Biochemist: The target is the N-terminal SseB domain of a protein from Actinomycetes, and the binder is a nanobody.

The target sequence is MVLAERISAIYHGSGDGNALVEAFRQSVVLVPLGDADLPLSGTWGGIRWIYAFSSEAELAAFAAARGEADRSWDYATFRGWRLLDVVVAEVGGPAGVALDVAGPRPMMFPPVTGIVPAPVAVDAGAVSHG

The starting nanobody is QVQLVESGGGLVQAGGSLRLSCTASGYITKFSVMAWYRQAPGKERELVAAIFLNGSAKYADSVKGRFTISRDNTKNTVSLQMDSLKPEDTAVYYCNAALSDYVRDSMLDFWGQGTQVTVSS

In silico complex, binder last:
């Protein structure tokens, strides 16, 4: 509920990005598992995006869009902060979280300062000048 | 079907300011990221700034502190406020918008036609 409200506010131009990240960090989400029980992900924009879902319905919509609605789907549950602080850091490159991508209000949590730890943020080292 | 239209480019003296704007038609409410790239003659296109739907922004080191990217999710508009302009900022600036293609684990992006920014000394 709180997470959905924060996302809706962003879409309506009244949202607070910091409040959204905090709401996500406190939420429980479903993370589908792929090969070797690793989080399922896609790569675009030079970033690995871990798929996460706020409900079984959102995961089911994703599975249906990929032609996989009939299979039993393995997933793990995580608090959002564990995804952002731990799982992303273990990917071995720039990584973020893509929430509810098959739904009406998808949301991205990119690997930037304030969302993921500084060692894995793509904007870390902002004091250096090129 | 999706079209991006840039505006706001032009000629300005060093130290001056310009504001670029880009409006997208079509199903923009699902664009995960909107961005500005630039390309100077004889150089590769480079990212200038990007802004995600949640308001997070990322800047090239060369423009940090001088440029500010913003988006209006209700009007499908991305803007770039460019202050303290330098001759090396001279380039064609391109609007870019992208959405996830989660079926193919890739992205689908769209580009504007570009708008010229020229900074004279």
């Amino acid at each position: 509920m709180v997470l959905a409200e924060r996302i809706s506010a962003i879409y309506h131009g009244s949202g607070d990005g910091n409040a959204l990240v905090e709401a996500f960090r406190q939420s429980v989400v479903l993370v589908p598992l792929g090969d070797a029980d690793l989080p399922l992900s896609g790569t675009w924009g030079g970033i690995r995006w871990i798929y996460a879902f706020s409900s079984e319905a959102e995961l089911a919509a994703f599975a249906a869009a990929r032609g996989e609605a009939d299979r039993s789907w393995d997933y793990a549950t995580f608090r959002g902060w564990r995804l952002l602080d731990v799982v992303v850091a273990e990917v071995g490159g720039p990584a973020g979280v893509a929430l509810d991508v098959a739904g009406p209000r998808p949301m991205m949590f990119p690997p930037v300062t304030g969302i993921v730890p500084a060692p894995v943020a793509v904007d870390a080292g902002a004091v250096s000048h090129g | 079907q999706v079209q991006l239209v840039e505006s706001g480019g032009g000629l300005v003296q060093a130290g001056g300011s310009l504001r670029l704007s880009c409006t997208a038609s079509g199903y923009i409410t699902k664009f995960s990221v909107m961005a500005w790239y630039r390309q100077a003659p004889g150089k590769e296109r480079e990212l200038v700034a990007a802004i995600f739907l949640n308001g997070s922004a990322k800047y090239a080191d060369s423009v940090k502190g001088r440029f500010t990217i913003s988006r209006d999710n209700t009007k499908n508009t991305v803007s770039l406020q460019m202050d303290s302009l330098k001759p090396e900022d001279t380039a064609v600036y391109y609007c870019n918008a992208a959405l996830s293609d989660y079926v193919r684990d890739s992205m689908l992006d769209f580009w504007g036609q570009g708008t010229q920014v020229t900074v004279s000394s």

Where does it sit?

Structural biologist: Across a surface of helices, strands and loops. Its CDR2 lies by the target's I10, Y11, W49 and P110, and its CDR3 by the target's W44, Y51, F62 and R66. Numbering runs sequentially along each chain, without an antibody scheme. All structures and binding effects here are predictions, not measurements.

Biochemist: Each round mutates the running best and is compared with it. What does the nanobody's M107D do in CDR3?

Structural biologist: It is predicted to be harmless, but no improvement, so the starting design stays. Like methionine, aspartate rests against the target's W44, and it adds a hydrogen bond to the backbone of G45. Elsewhere, some packing is gained, while the nanobody's N73 loses its hydrogen bond to the target's I10 backbone. These shifts may cancel.

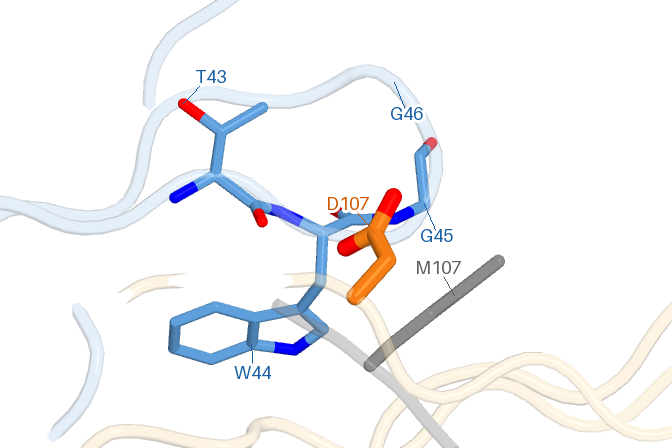
M107D beside the target's W44 and G45, with the old side chain gray, the new one orange and target residues blue. Dashes in these pictures mark polar contacts in a single prediction; the text goes by what most predictions agree on, which may be fewer bonds.

Biochemist: What about Y102D/D105H, also in CDR3?

Structural biologist: Predicted affinity decreases sharply. In the running best, the nanobody's Y102 nestles among the target's Y51, F62, A65, V101 and A102, while its D105 hydrogen-bonds to Y51 and forms a salt bridge with R66. The variant has no reliable placement. Putting charge into a hydrophobic pocket and removing a charge pair could both contribute.

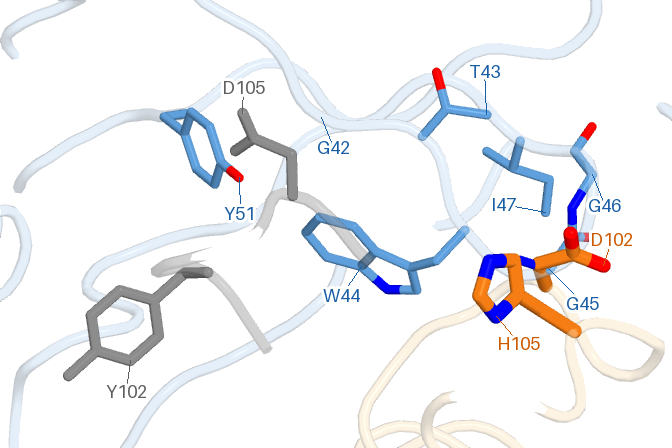
Y102D/D105H laid onto the earlier design's pose, near the target's G42, W44 and Y51.

Biochemist: And L53S/S100V, spanning CDR2 and CDR3?

Structural biologist: The predicted effect is neutral, and neither is kept. Serine gives up leucine's packing against the target's I10, Y11 and M107 for a hydrogen bond to the M108 backbone. Valine touches the target's V101 and M108, whereas the old serine touched W44. Hydrophobic contact gained in one loop may offset its loss in the other.

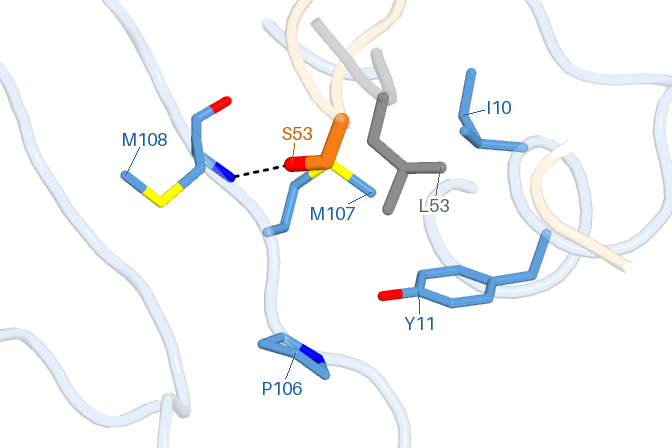
L53S with the target's I10, Y11, M107 and M108.

Biochemist: How does F52D/Y102L fare, in the same loops?

Structural biologist: It is a far poorer predicted binder, and its position on the target is uncertain. The nanobody's F52 normally lies against the target's W49 and P110, nonpolar surfaces ill suited to aspartate. Leucine at 102 stays hydrophobic but lacks tyrosine's broad ring. Either loss could matter.

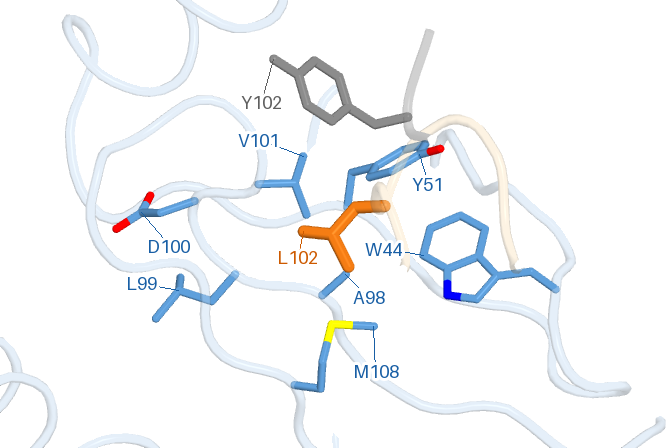
Y102L laid onto the earlier design's pose, near the target's W44, Y51 and V101.

Biochemist: What happens with L53W/Y102F?

Structural biologist: The pair is predicted to destabilize the complex, and no dependable pose emerges. Tryptophan might crowd the space leucine occupies by the target's I10, Y11 and M107, while phenylalanine removes only a hydroxyl. This round cannot separate their effects.

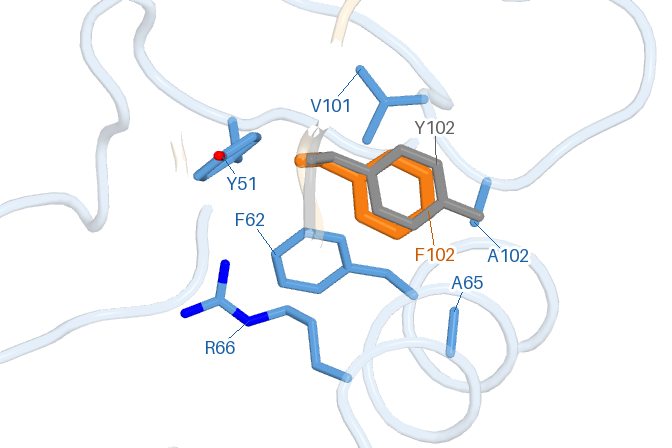
Y102F with the target's Y51, F62, A65 and R66.

Biochemist: What about K30A/N54I, in CDR1 and CDR2?

Structural biologist: Predicted affinity increases greatly, making this the running best. Asparagine only skimmed a largely hydrophobic patch, whereas isoleucine settles against the target's L20, M107, F109 and I115. Alanine touches the target's Y11, where lysine had merely brushed P104. Burying nonpolar surface is a plausible explanation, though neither mutation can take the credit alone.

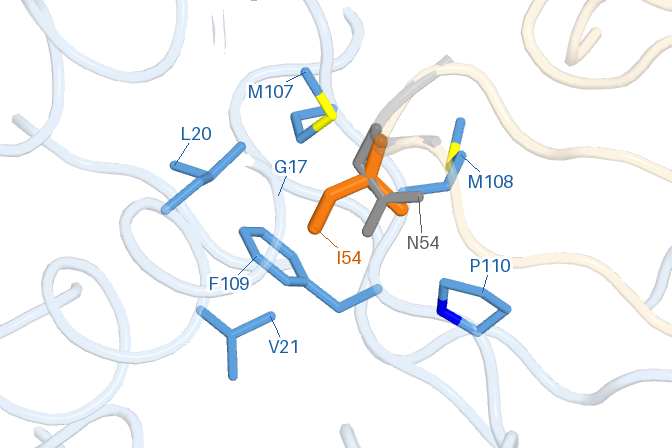
N54I among the target's L20, V21, M107 and F109.

Biochemist: From there, what does I54L/S100F do?

Structural biologist: Predicted affinity is essentially unchanged, so the running best stands. Leucine meets the same target residues as isoleucine. Phenylalanine keeps serine's contact with the target's W44 and reaches Y51, V101 and M108. However, the nanobody's Y102 loses the target's Y51, and its V103 loses A65, so the ring may be competing with its neighbors.

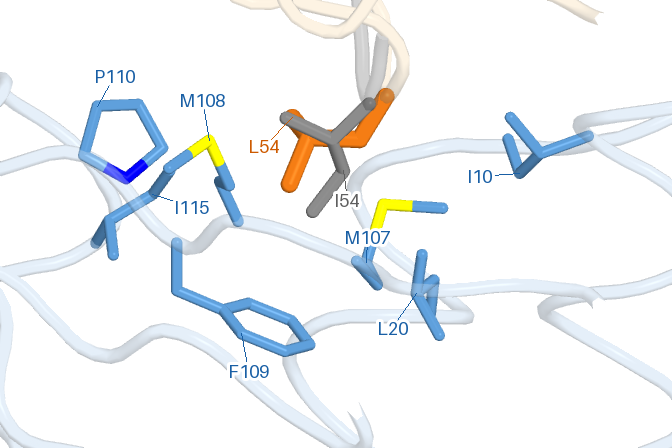
I54L with the target's L20, M107, F109 and I115.

Biochemist: And F52N/S106T?

Structural biologist: That is predicted to be very harmful, leaving no trustworthy pose. The nanobody's S106, in CDR3, only grazes the target's T43 and W44. I suspect the larger cost is replacing the ring against the target's W49 and P110 with a small polar amide, but the mutations come together.

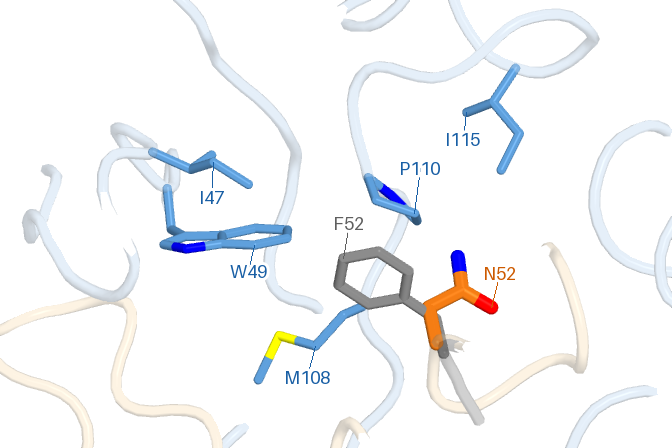
F52N laid onto the earlier design's pose, near the target's W49, M108 and P110.

Biochemist: How about S100I alone?

Structural biologist: It is a better predicted binder and becomes the running best. Isoleucine trades serine's contact with the target's W44 for V101 and M108. The nanobody's V33 now reaches W44, and its F52 and M107 both meet the target's M108, suggesting a snugger hydrophobic cluster. Valine and phenylalanine also reached V101 and M108 without a net gain, so either exact shape matters or their accompanying mutations masked a benefit.

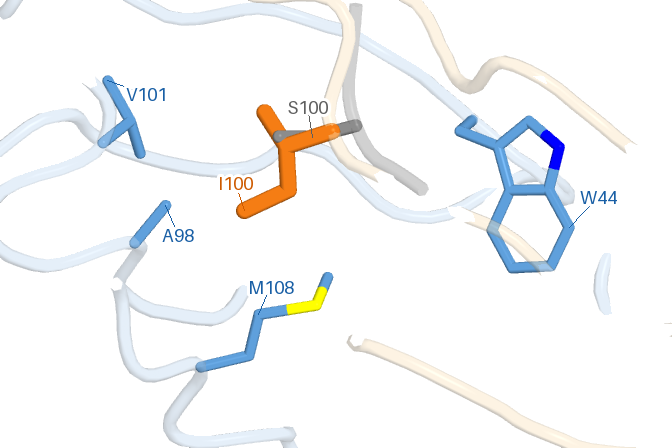
S100I with the target's W44, A98, V101 and M108.

Biochemist: What does F52P/I54D do in CDR2?

Structural biologist: The predicted effect is strongly negative, and the variant cannot be placed reliably. Proline removes the ring lying against the target's W49, M108 and P110, and may distort the loop. Aspartate brings charge to where isoleucine met the target's L20, F109 and I115, which would probably be costly to bury.

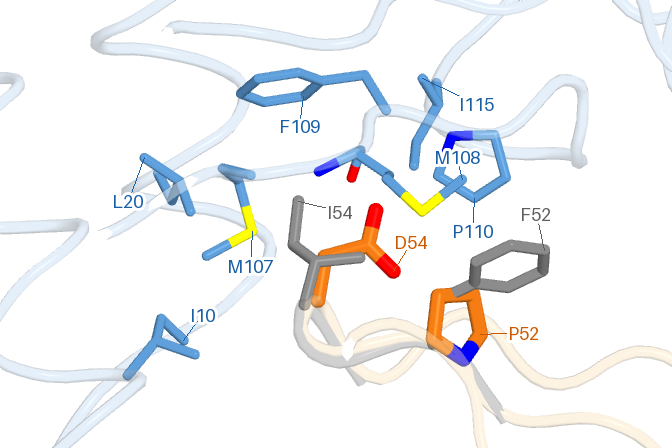
F52P/I54D laid onto the earlier design's pose, near the target's L20, F109 and P110.

Biochemist: And A57K/D105H, in CDR2 and CDR3?

Structural biologist: Predicted affinity decreases. Alanine scarcely reached the target's D123, and lysine finds no lasting partner. Histidine still hydrogen-bonds to the target's Y51 and also bonds to R66 and W44, but aspartate's salt bridge with R66 is gone. Those bonds may not make up for the lost charge pair, although lysine could share the blame.

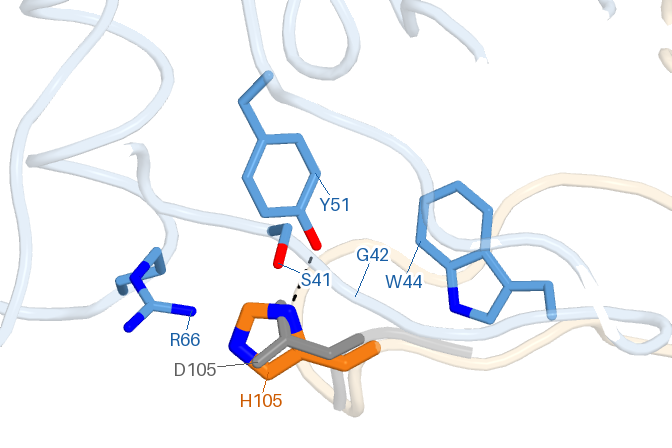
D105H with the target's G42, W44, Y51 and R66.

Biochemist: What about S32T/D105Y, in CDR1 and CDR3?

Structural biologist: This is predicted to destabilize the complex severely. Threonine keeps serine's contact with the target's M108. Tyrosine lies against the target's Y51 and R66 and hydrogen-bonds to R66, but loses the salt bridge and the hydrogen bonds to Y51 and T43. That again suggests a small acid suits position 105, though threonine is not cleared.

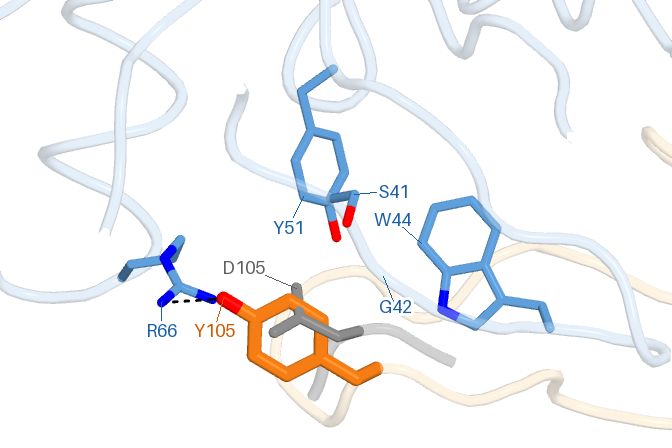
D105Y with the target's G42, Y51 and R66.

Biochemist: How does K58I/V103L fare, in CDR2 and CDR3?

Structural biologist: The pair is predicted to be helpful, and both join the running best. Isoleucine keeps lysine's contact with the target's V122 and adds V112, a good chemical match for those valines. Leucine reaches farther than the old valine, resting on the target's A65 and R66 instead of grazing them. Either or both could supply the gain.

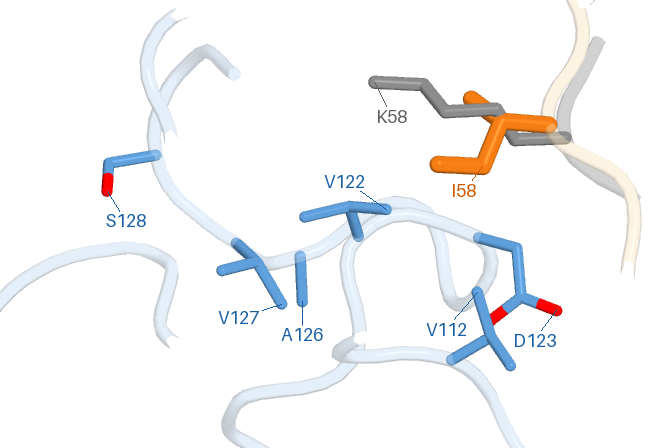
K58I with the target's V112, V122 and D123.

Biochemist: What happens with I54L/Y102F?

Structural biologist: The predicted effect is neutral, so neither is adopted. Leucine keeps the target's L20 and F109, exchanging G17 for M107 and I115. Phenylalanine occupies tyrosine's pocket and retains its backbone hydrogen bond to the target's R66. Both preserve the hydrophobic bulk.

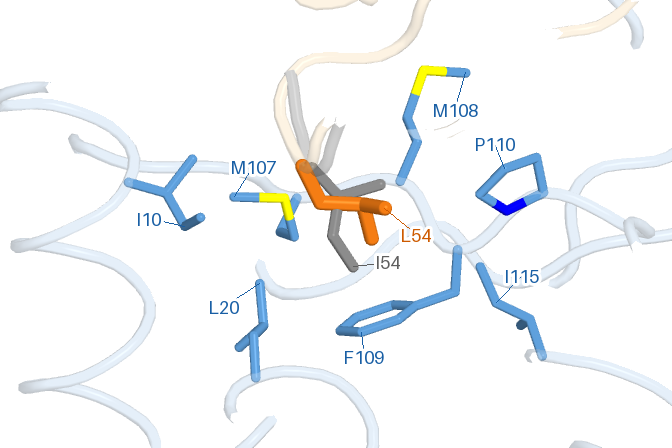
I54L beside the target's L20, M107, F109 and I115.

Biochemist: And Y102F by itself?

Structural biologist: It is predicted to be harmless, with no gain, so tyrosine stays. The ring still meets the target's Y51, F62, A65, V101 and A102 and now touches R66, while the nanobody's V33 loses some packing. The hydroxyl appears dispensable. That points toward tryptophan as the trouble in L53W/Y102F, although the background differed.

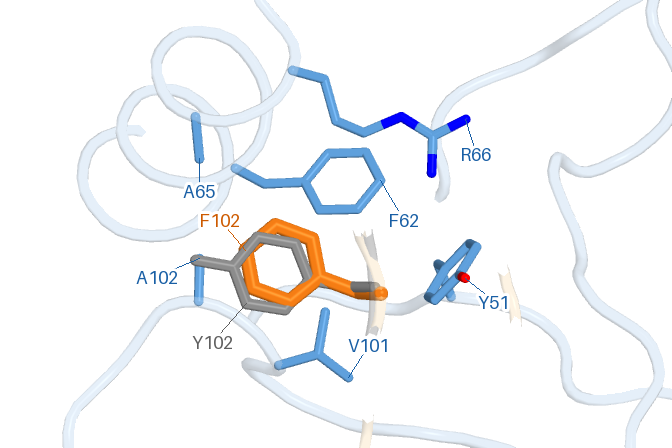
Y102F among the target's Y51, F62, V101 and A102.

Biochemist: What about I54V/S106E?

Structural biologist: This variant is a poorer predicted binder. The shorter valine keeps the target's G17 and L20 and touches P110, but loses F109, perhaps underfilling the patch. Serine had no persistent contact, and glutamate bonds to the target's W44 only through backbone, so its charge has no evident partner. Either could be responsible.

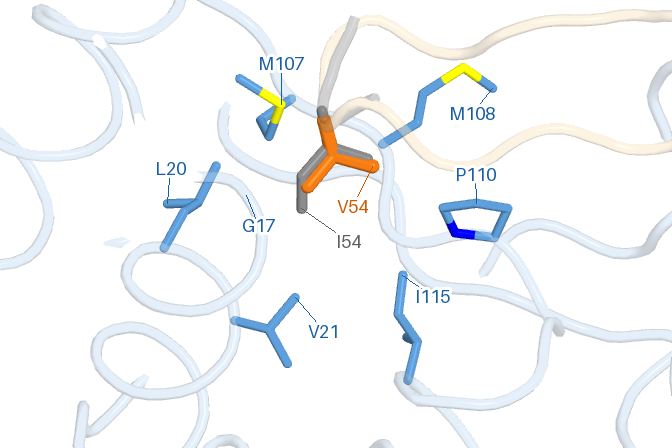
I54V with the target's G17, L20 and P110.

Biochemist: What does S32G do in CDR1?

Structural biologist: Predicted affinity holds about level, and serine is retained. Glycine largely gives up contact with the target's M108, as does the nanobody's V33, while its D105 gains packing against the target's Y51. Serine's side chain seems to contribute little.

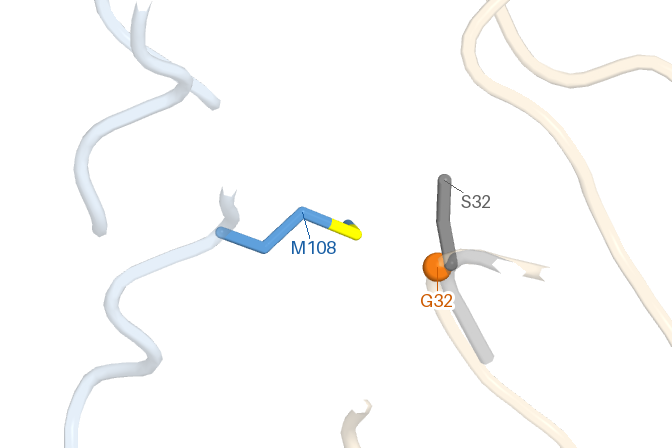
S32G beside the target's M108.

Biochemist: And I58R/L103E?

Structural biologist: The predicted effect is negative. Arginine keeps the target's V122 but loses V112. Glutamate only brushes the target's A65 and R66, forming no salt bridge despite the nearby positive charge. Both positions lose nonpolar packing, which probably explains the decline.

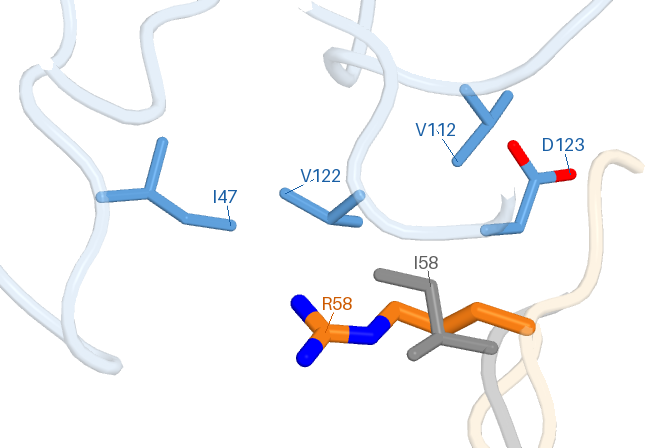
I58R with the target's V112, V122 and D123.

Biochemist: Which design comes out best overall?

Structural biologist: The one carrying K30A/N54I/K58I/S100I/V103L. It is a far better predicted binder than the starting nanobody, with a confidently modelled interface.

Its sequence is QVQLVESGGGLVQAGGSLRLSCTASGYITAFSVMAWYRQAPGKERELVAAIFLIGSAIYADSVKGRFTISRDNTKNTVSLQMDSLKPEDTAVYYCNAALIDYLRDSMLDFWGQGTQVTVSS

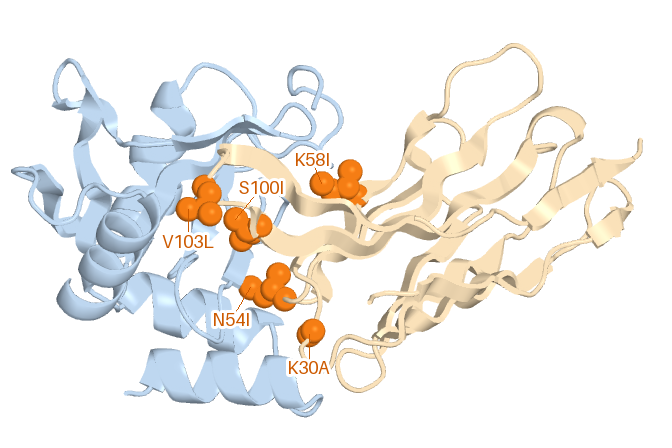
The whole final complex, with the target pale blue, the nanobody pale orange and side chains that differ from the start as orange spheres.

Biochemist: So what does this target want from a binder?

Structural biologist: The predictions favor broad hydrophobic packing alongside a well-placed charge pair. In CDR2, they favor phenylalanine at 52 against the target's W49 and P110, isoleucine or leucine at 54 against L20 and F109, and isoleucine at 58 against V112 and V122. In CDR3, they favor isoleucine at 100 by the target's V101 and M108, tyrosine or phenylalanine at 102 by Y51 and F62, leucine at 103 on A65 and R66, and aspartate at 105 paired with R66. Alanine at the nanobody's position 30 accompanies the largest predicted gain, while its positions 32 and 107 tolerate glycine and aspartate respectively.

The predictions argue against losing the rings at nanobody positions 52 and 102, placing tryptophan at 53, putting charge at 54, 58 or 103, and replacing the acid at 105. Those warnings come from paired mutations, so each individual cost remains an inference.